Target, a KEOPS complex subunit from Nitrososphaerota: MSLEGQPVESEAELRMRFESELTAELVMKALQPDNEPLPSGLHITVKRAGSTLIFKVRSKRPIMSLLATLDDIISSTILVLRAAKAVERPSSPEG

Starting antibody Fv, with heavy (HC) and light (LC) chains each numbered sequentially: VH: QITLKESGPTLVKPTQTLTLTCTFSGFSLNALFFRGSWIRQPPGKALEWLASIKLIDLKEYNPSLKSRLTVTKDTSKNQVVLTMTNMDPVDTATYYCAREFQGHFFYWGQGTLVTVSS VL: DIQMTQSPSSLSTSVGDRVTITCRASQDINLGLAWYQQKPGKAPKLLIYDAYYLESGVASRFSGSGSGTDFTFTISSLQPEDVATYFCQQASSSPLTFGQGTKLEIK

Structure prediction before any mutation:
């Protein structure tokens, strides 16, 4: 058992399935994790497989930091989906 | 190479609105973990966090200043903009933009001194 | 708001000496503490995050310890280039708050 707050190497995989491939692509483009310079000890990739996004997170940061990172991914996805639904609500037909 | 650069007026009169722009180079503001922040430092005093903006314009403000602050981003120009209304001489400070991750600021601009006086 | 209190407010010591600066939070912030170095006319530079972790590119003579409310920043052997003001900052809850700083000088 490592000491409280000691660094660990950890990995997580987060899979999210969306209602369509278009929705998954929209979320992936809005999040764009592959292109940002990340803080020390954090590596994230994202892939889309049809209507599913797969995030792979590798961390040398504290385990609480990994948990916060996963929460950030989920929270950001929810906000993107909420924004996408707000666009659909106008009475205009979607093309 | 990542750089952040603040721009805007260096002298503002009391009651006027301050607008500062932070221009980012070396990465995109559309990144998942983008969190841009504004921090100020009055001469000889502690740093004070003002505001942060992240993905999809999610914004957080220091509650003591919330009614005076607006933060926005312009992804086409790779810029974050701070607006602060009703400036007062006590707001004289060096204003920094910074990149934030999980509450700490790992990239900083050079800062710009804003003096508020008659 | 979580108040951060540093001590000492200033200190003057010799090259090669061990330097210790303390920071106290008014509430439990677990490990959510960062340390910054600021030289005159420059922006702060992050040295340590999450109380213990050295930011990339920071010299190994810098270290941090503590948890909860009491935190310590140490320079194991002071170098001439370490003359600066050092700040702690809590990252646990909004609004993010900073200590008032410790000015470090060389005799």
């Amino acid at each position: 058992m490592s000491l409280e707050g000691q660094p660990v190497e950890s990995e997580a995989e987060l899979r999210m399935r969306f209602e369509s491939e278009l929705t998954a692509e929209l979320v992936m483009k809005a999040l764009q994790p592959d292109n940002e310079p990340l803080p020390s000890g954090l590596h994230i990739t994202v892939k889309r497989a049809g209507s599913t996004l797969i995030f792979k997170v590798r961390s040398k940061r504290p385990i609480m930091s990994l948990l916060a990172t996963l929460d950030d991914i989920i929270s950001s996805t929810i906000l993107v989906l909420r924004a996408a639904k707000a666009v659909e609500r106008p009475s205009s037909p979607e093309g | 190479q990542i750089t952040l650069k603040e721009s805007g007026p260096t002298l503002v009169k009391p009651t006027q609105t301050l607008t500062l722009t932070c221009t980012f180079s070396g990465f995109s503001l559309n990144a998942l973990f983008f969190r841009g922040s504004w921090i100020r430092q009055p001469p000889g005093k502690a740093l004070e966090w003002l505001a942060s903006i992240k993905l999809i314009d999610l914004k957080e403000y220091n509650p003591s200043l919330k009614s005076r602050l607006t933060v926005t981003k312009d992804t086409s120009k790779n810029q974050v903009v701070l607006t602060m209304t009703n400036m007062d001489p006590v707001d004289t400070a060096t204003y920094y933009c910074a990149r934030e991750f999980q509450g700490h600021f790992f990239y900083w601009g050079q800062g710009t001194l804003v003096t508020v006086s008659s | 708001d979580i108040q951060m209190t540093q001590s000492p407010s200033s200190l003057s010591t010799s090259v090669g000496d061990r330097v210790t600066i303390t920071c106290r939070a008014s509430q439990d912030i677990n490990l959510g503490l960062a340390w910054y170095q600021q030289k005159p006319g420059k922006a702060p530079k992050l040295l340590i995050y999450d109380a213990y972790y050295l930011e990339s590119g920071v010299a190994s003579r810098f270290s941090g310890s503590g948890s909860g409310t009491d935190f310590t920043f140490t320079i194991s052997s002071l170098q001439p280039e370490d003359v600066a003001t050092y700040f702690c900052q809590q990252a646990s809850s909004s609004p993010l708050t900073f200590g008032q700083g410790t000015k470090l000088e060389i005799k």

All structures and outcomes below are a model's predictions, plausible but not verified by experiment.

## HC N30T + Q102V

This pair was predicted to diminish binding severely. HC N30 in CDR-H1 had only grazed target A30, while HC Q102 in CDR-H3 had hydrogen-bonded to target S65 and T69. Valine cannot make those bonds, but the variant could not be placed reliably, and neither substitution could be blamed alone. The starting design remained the parent sequence.

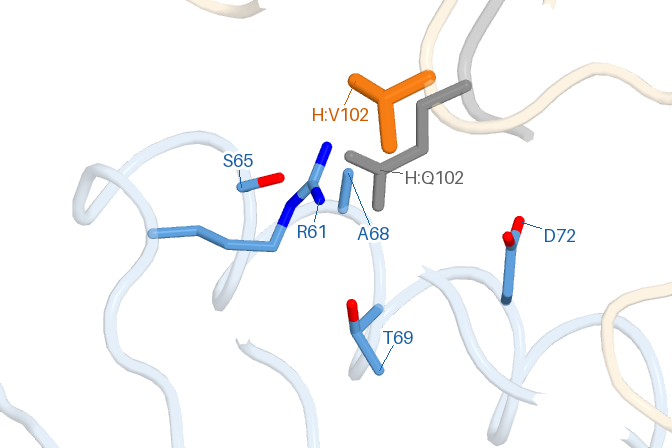
HC Q102V, with the old side chain gray, the new one orange and target R61, S65, A68, T69 and D72 blue. The close-ups each come from a single predicted structure, whose polar contacts are dashed; the description keeps to bonds found in a majority of the models.

## HC L55F

Computed binding went up with HC L55F. The CDR-H2 leucine had scarcely reached target S76, whereas phenylalanine rested against target L31 and S76. The larger ring probably filled the space beside these helical residues better. Although the HC F33 backbone lost its hydrogen bond to target E36, this variant became the parent sequence.

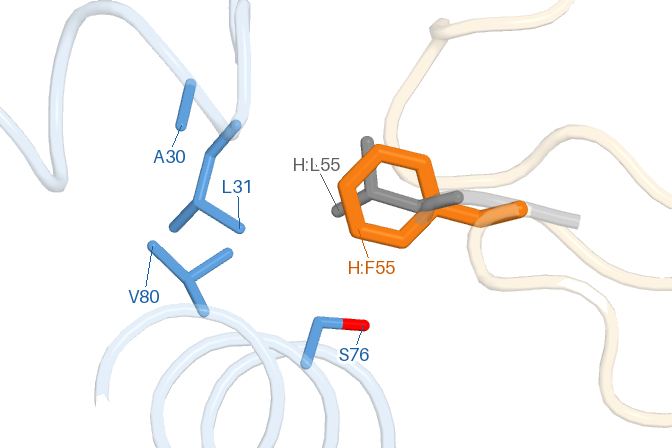
HC L55F beside target A30, L31, S76 and V80.

## HC K54I

By the model, HC K54I was far less likely to bind, and it was dropped. This CDR-H2 lysine had made no consistent contact with the target, and the isoleucine variant gave no dependable complex, so the contacts did not explain the loss.

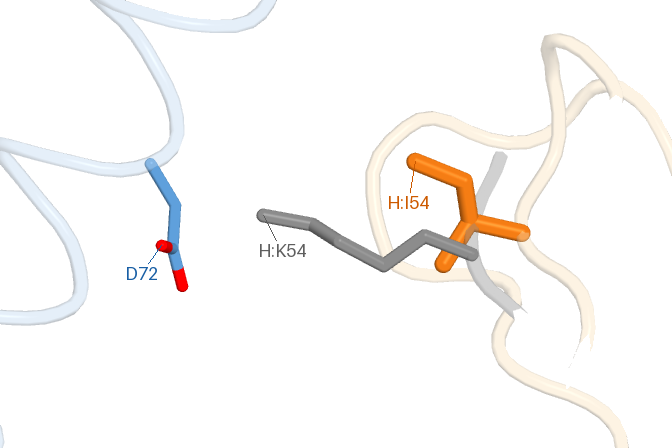
HC K54I with target D72.

## HC L32D

HC L32D was expected to hurt binding and was not kept. The CDR-H1 leucine had lain against target L31 and P33. Aspartate gave up those nonpolar contacts and brought a negative charge close to target E36, which probably repelled it. HC R99 also lost its hydrogen bond to the target P37 backbone.

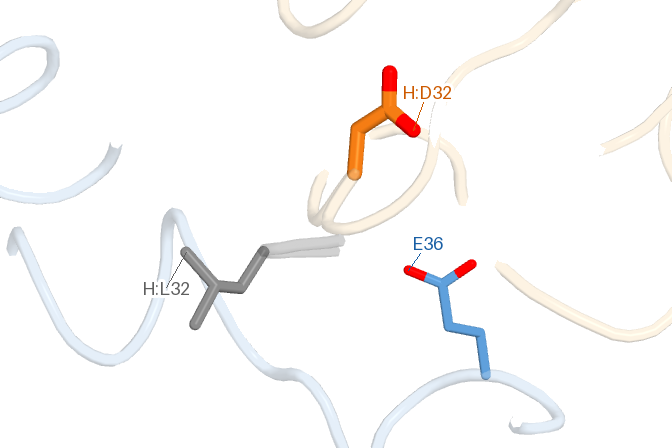
HC L32D near target E36, with the old binder overlaid on the new pose.

## LC E55D

LC E55D left computed binding essentially unchanged. Both acids hydrogen-bonded to target S40 from CDR-L2, so the shorter side chain apparently had enough reach. The parent sequence kept glutamate.

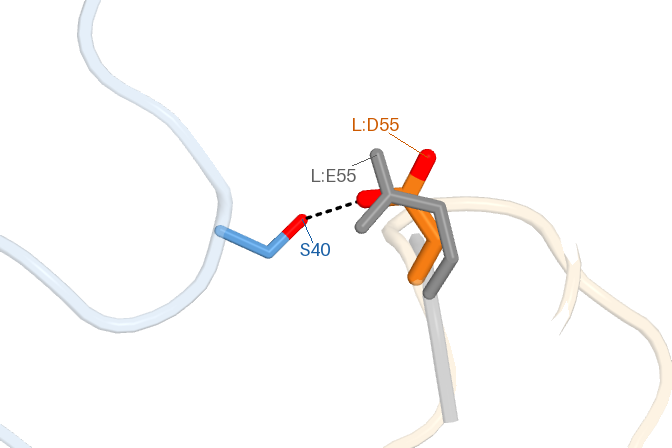
LC E55D beside target S40.

## LC Y53M

LC Y53M was predicted to boost binding and was carried forward. In CDR-L2, tyrosine had leaned on target P7 and P62, while methionine lay along target K60 and R61. Its flexible chain may have suited the aliphatic stems of those basic residues. The HC L32 and F33 backbones also gained hydrogen bonds to target E36, though HC Q102 lost its bonds to target S65.

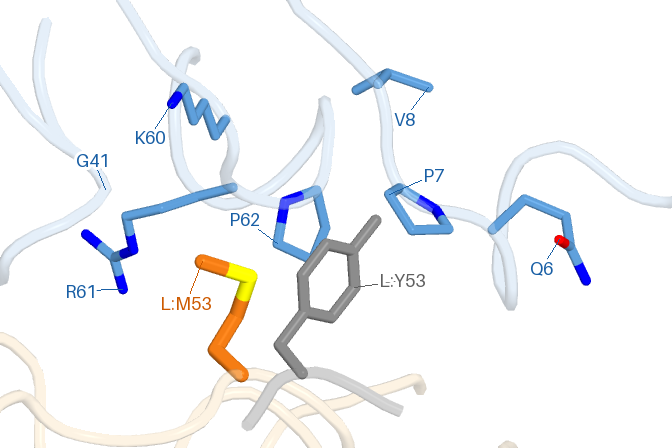
LC Y53M among target residues including P7, K60, R61 and P62.

## HC F101K

Computed binding went down sharply with HC F101K, which was discarded. The CDR-H3 ring had sat against target P39 and L42, a nonpolar patch where a charged lysine would presumably be costly to bury. The variant's placement was too uncertain to show new contacts.

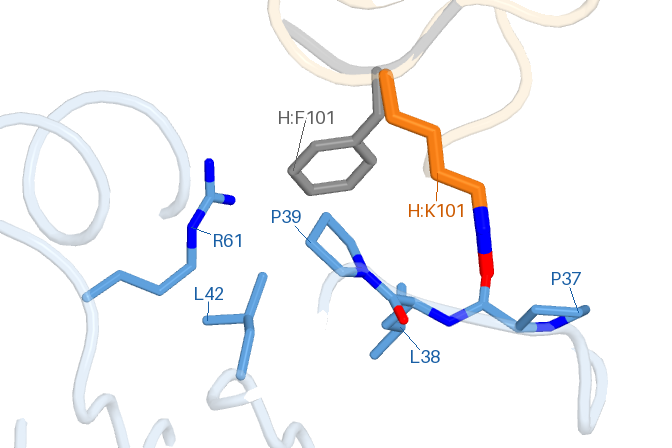
HC F101K with target P37, L38, P39, L42 and R61.

## HC I56L

HC I56L was predicted to be advantageous and entered the parent sequence. Both isomers contacted target L79 and V80 from CDR-H2, but nearby HC L58 now reached target L79 too. Moving the side-chain branch away from the backbone may have let the loop settle better against the helix.

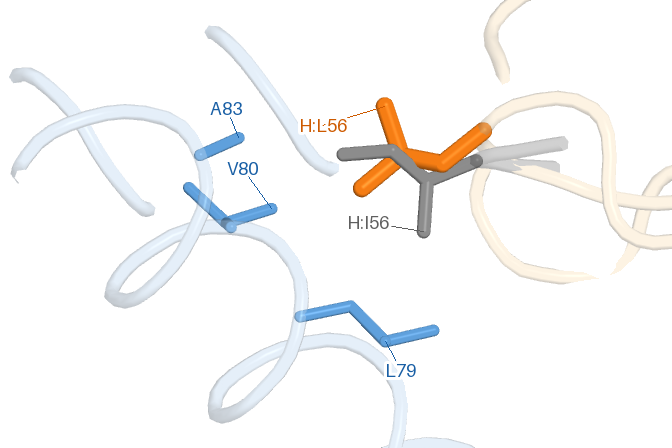
HC I56L facing target L79, V80 and A83.

## HC L32N

The model rated HC L32N less likely to bind, so leucine stayed. It had nestled among target L31, I73 and S76, with backbone hydrogen bonds to target L31 and E36. Asparagine still touched target L31, kept the E36 bond and bonded to the target A30 backbone, but lost the other contacts. The new polar bond apparently did not repay the lost hydrophobic fit.

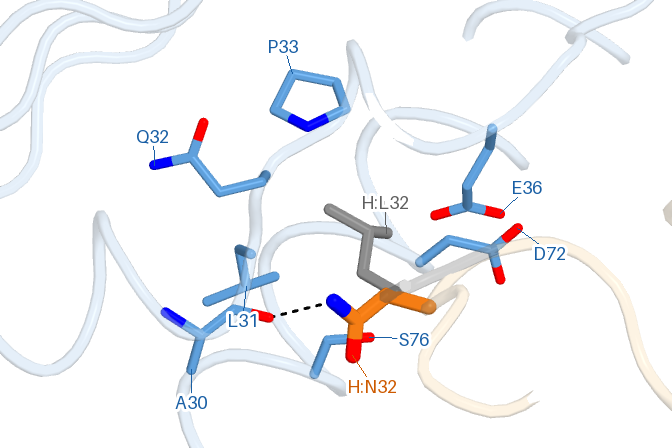
HC L32N among target residues including A30, L31, E36 and S76.

## HC N30T + A31G

Together, these CDR-H1 substitutions were expected to help binding, and both were adopted. HC N30 had only skimmed the surface, whereas threonine hydrogen-bonded to target Q32 in place of HC S28. Glycine loosened the contact alanine had made with target E36, and HC L32 gained one with target P33. A more pliable loop may have seated better, but neither substitution was tested alone.

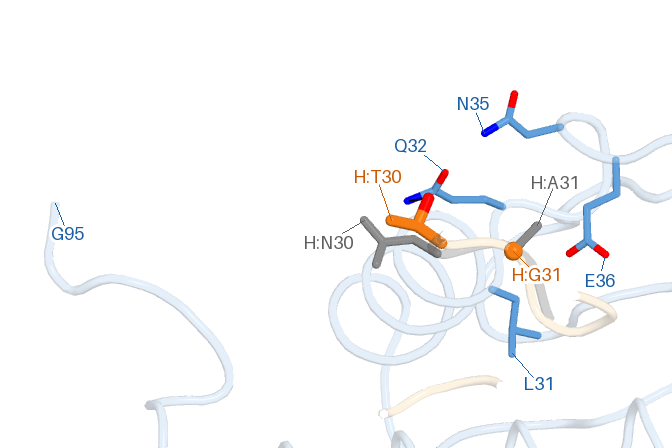
HC N30T + A31G with target residues including L31, Q32, N35 and E36.

## HC R99I

HC R99I was predicted to be damaging and was set aside. The CDR-H3 arginine had formed a salt bridge with target E36 and a hydrogen bond to the target P37 backbone. Short, uncharged isoleucine could supply neither and merely brushed that proline, which probably explained the decline.

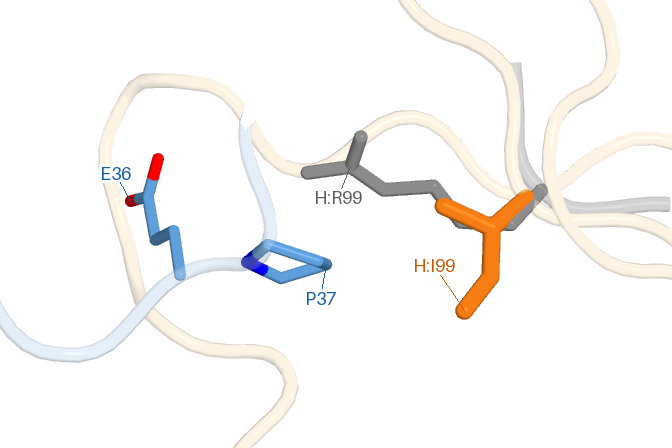
HC R99I beside target E36 and P37.

## LC S56G

LC S56G was predicted to be tolerated, with no clear gain or loss. Serine and glycine both made only glancing contact with target S40, suggesting that this CDR-L2 side chain contributed little. The parent sequence was unchanged.

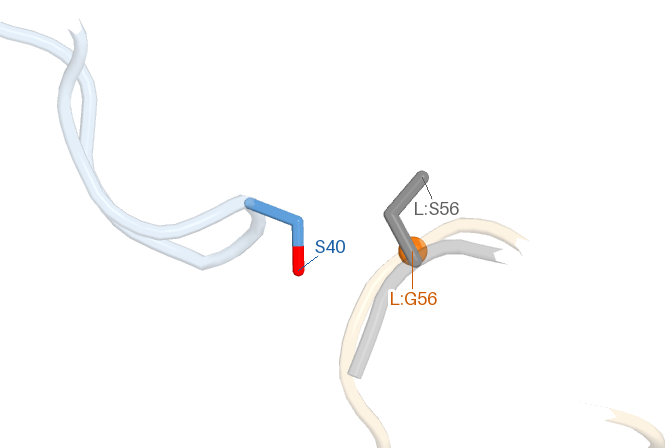
LC S56G near target S40.

## HC G31Q

Computed binding went down with HC G31Q, and glycine was retained. Where glycine had hardly met the target, glutamine contacted target E36 and hydrogen-bonded to the backbones of target Q32 and D34. However, HC L32 lost touch with target P33 and S76, and HC R35 lost its salt bridge to target D72. Accommodating the longer side chain seemed to cost its neighbours more than it added.

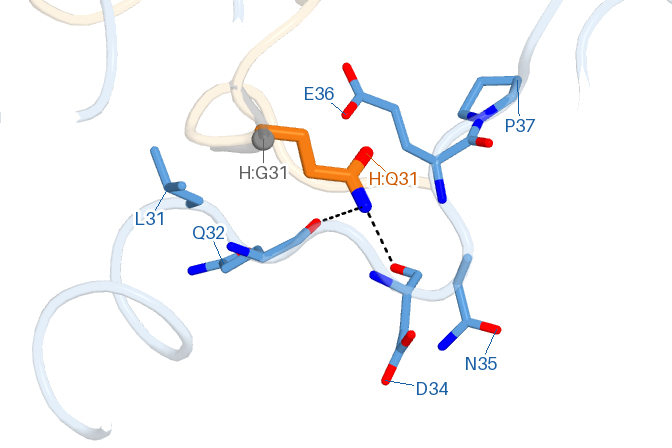
HC G31Q among target residues including Q32, D34 and E36.

## HC L32D + LC D50M

This combination was expected to hurt binding badly, and neither substitution was kept. Aspartate at HC 32 shed leucine's contacts with target L31, P33, I73 and S76 and again approached the like charge of target E36. In CDR-L2, methionine kept contact with target P62 and added M64, but forfeited a salt bridge to target R61 and a hydrogen bond to target S65. HC L32D alone had been less harmful in an earlier parent sequence, so LC D50M may have added to the loss, though it was never isolated.

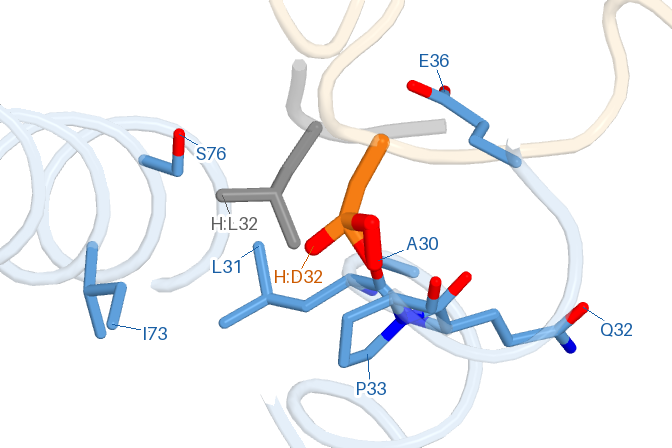
HC L32D with target residues including L31, P33, E36, I73 and S76.

## LC Y49L

LC Y49L was predicted to diminish binding and was not adopted. This framework tyrosine had rested against target P39 and R61 and hydrogen-bonded to the target G41 backbone. Leucine made only faint contact, probably because it lacked the ring's reach and the hydroxyl. HC R35 and Q102 also lost their polar links to target D72.

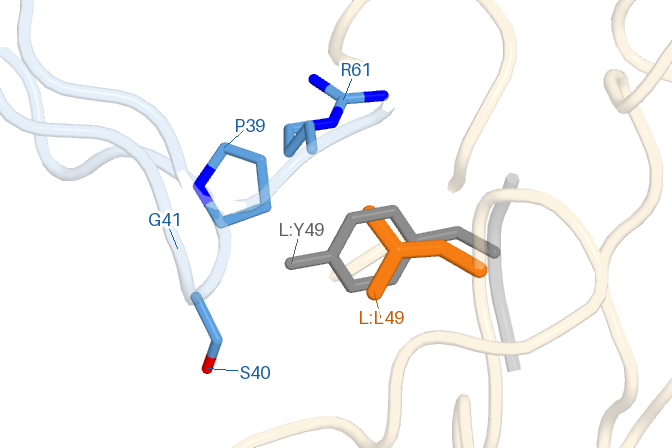
LC Y49L beside target P39, S40, G41 and R61.

## HC Q102V

On its own, HC Q102V made the Fv much less likely to bind, by the model, so glutamine stayed. Its hydrogen bonds to target R61, T69 and D72 gave way to a nonpolar contact with target A68, and HC L32 and F33 lost contacts as well. Valine appeared too short and nonpolar for this site, consistent with the earlier HC N30T + Q102V result.

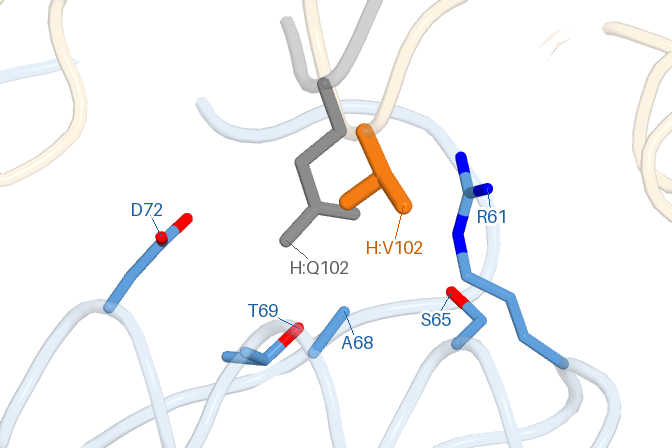
HC Q102V facing target R61, S65, A68, T69 and D72.

## Final design and what the predictions favored

The best design carried HC N30T + A31G + L55F + I56L and LC Y53M. By the model, it was far more likely to bind than the start, and its interface was predicted with confidence.

Final sequence: VH: QITLKESGPTLVKPTQTLTLTCTFSGFSLTGLFFRGSWIRQPPGKALEWLASIKFLDLKEYNPSLKSRLTVTKDTSKNQVVLTMTNMDPVDTATYYCAREFQGHFFYWGQGTLVTVSS VL: DIQMTQSPSSLSTSVGDRVTITCRASQDINLGLAWYQQKPGKAPKLLIYDAYMLESGVASRFSGSGSGTDFTFTISSLQPEDVATYFCQQASSSPLTFGQGTKLEIK

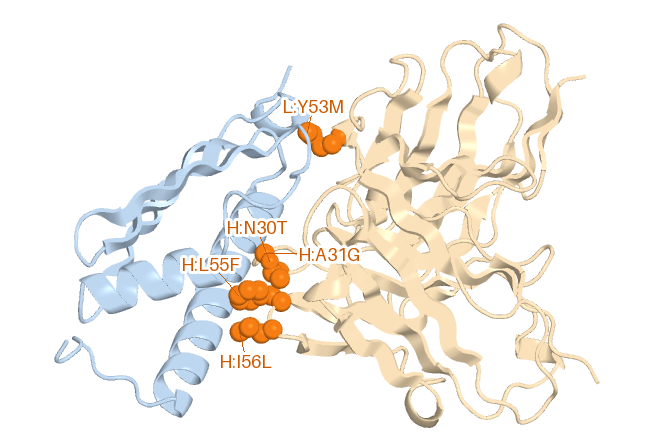
The whole final complex, with the target pale blue, the binder pale orange and side chains that differ from the start as orange spheres.

The predictions favored hydrophobic side chains against the target's helices: leucine at HC 32 by target L31 and I73, phenylalanine at HC 55 by target L31 and S76, and leucine at HC 56 by target L79 and V80. HC F33 also made broad contact, though it was never varied. Around target P39, the model preferred aromatic rings at HC 101 and LC 49, while methionine at LC 53 suited target K60 and R61.

The favored polar anchors were arginine at HC 99 for target E36, glutamine at HC 102 for target R61, T69 and D72, and, less certainly, aspartate at LC 50 for target R61. HC T30 and G31 were favored as a pair, and LC 55 and 56 tolerated the small changes tried. The predictions argued against polar or charged residues at HC 32 and 101, a long side chain at HC 31, and nonpolar replacements for HC K54, R99 or Q102.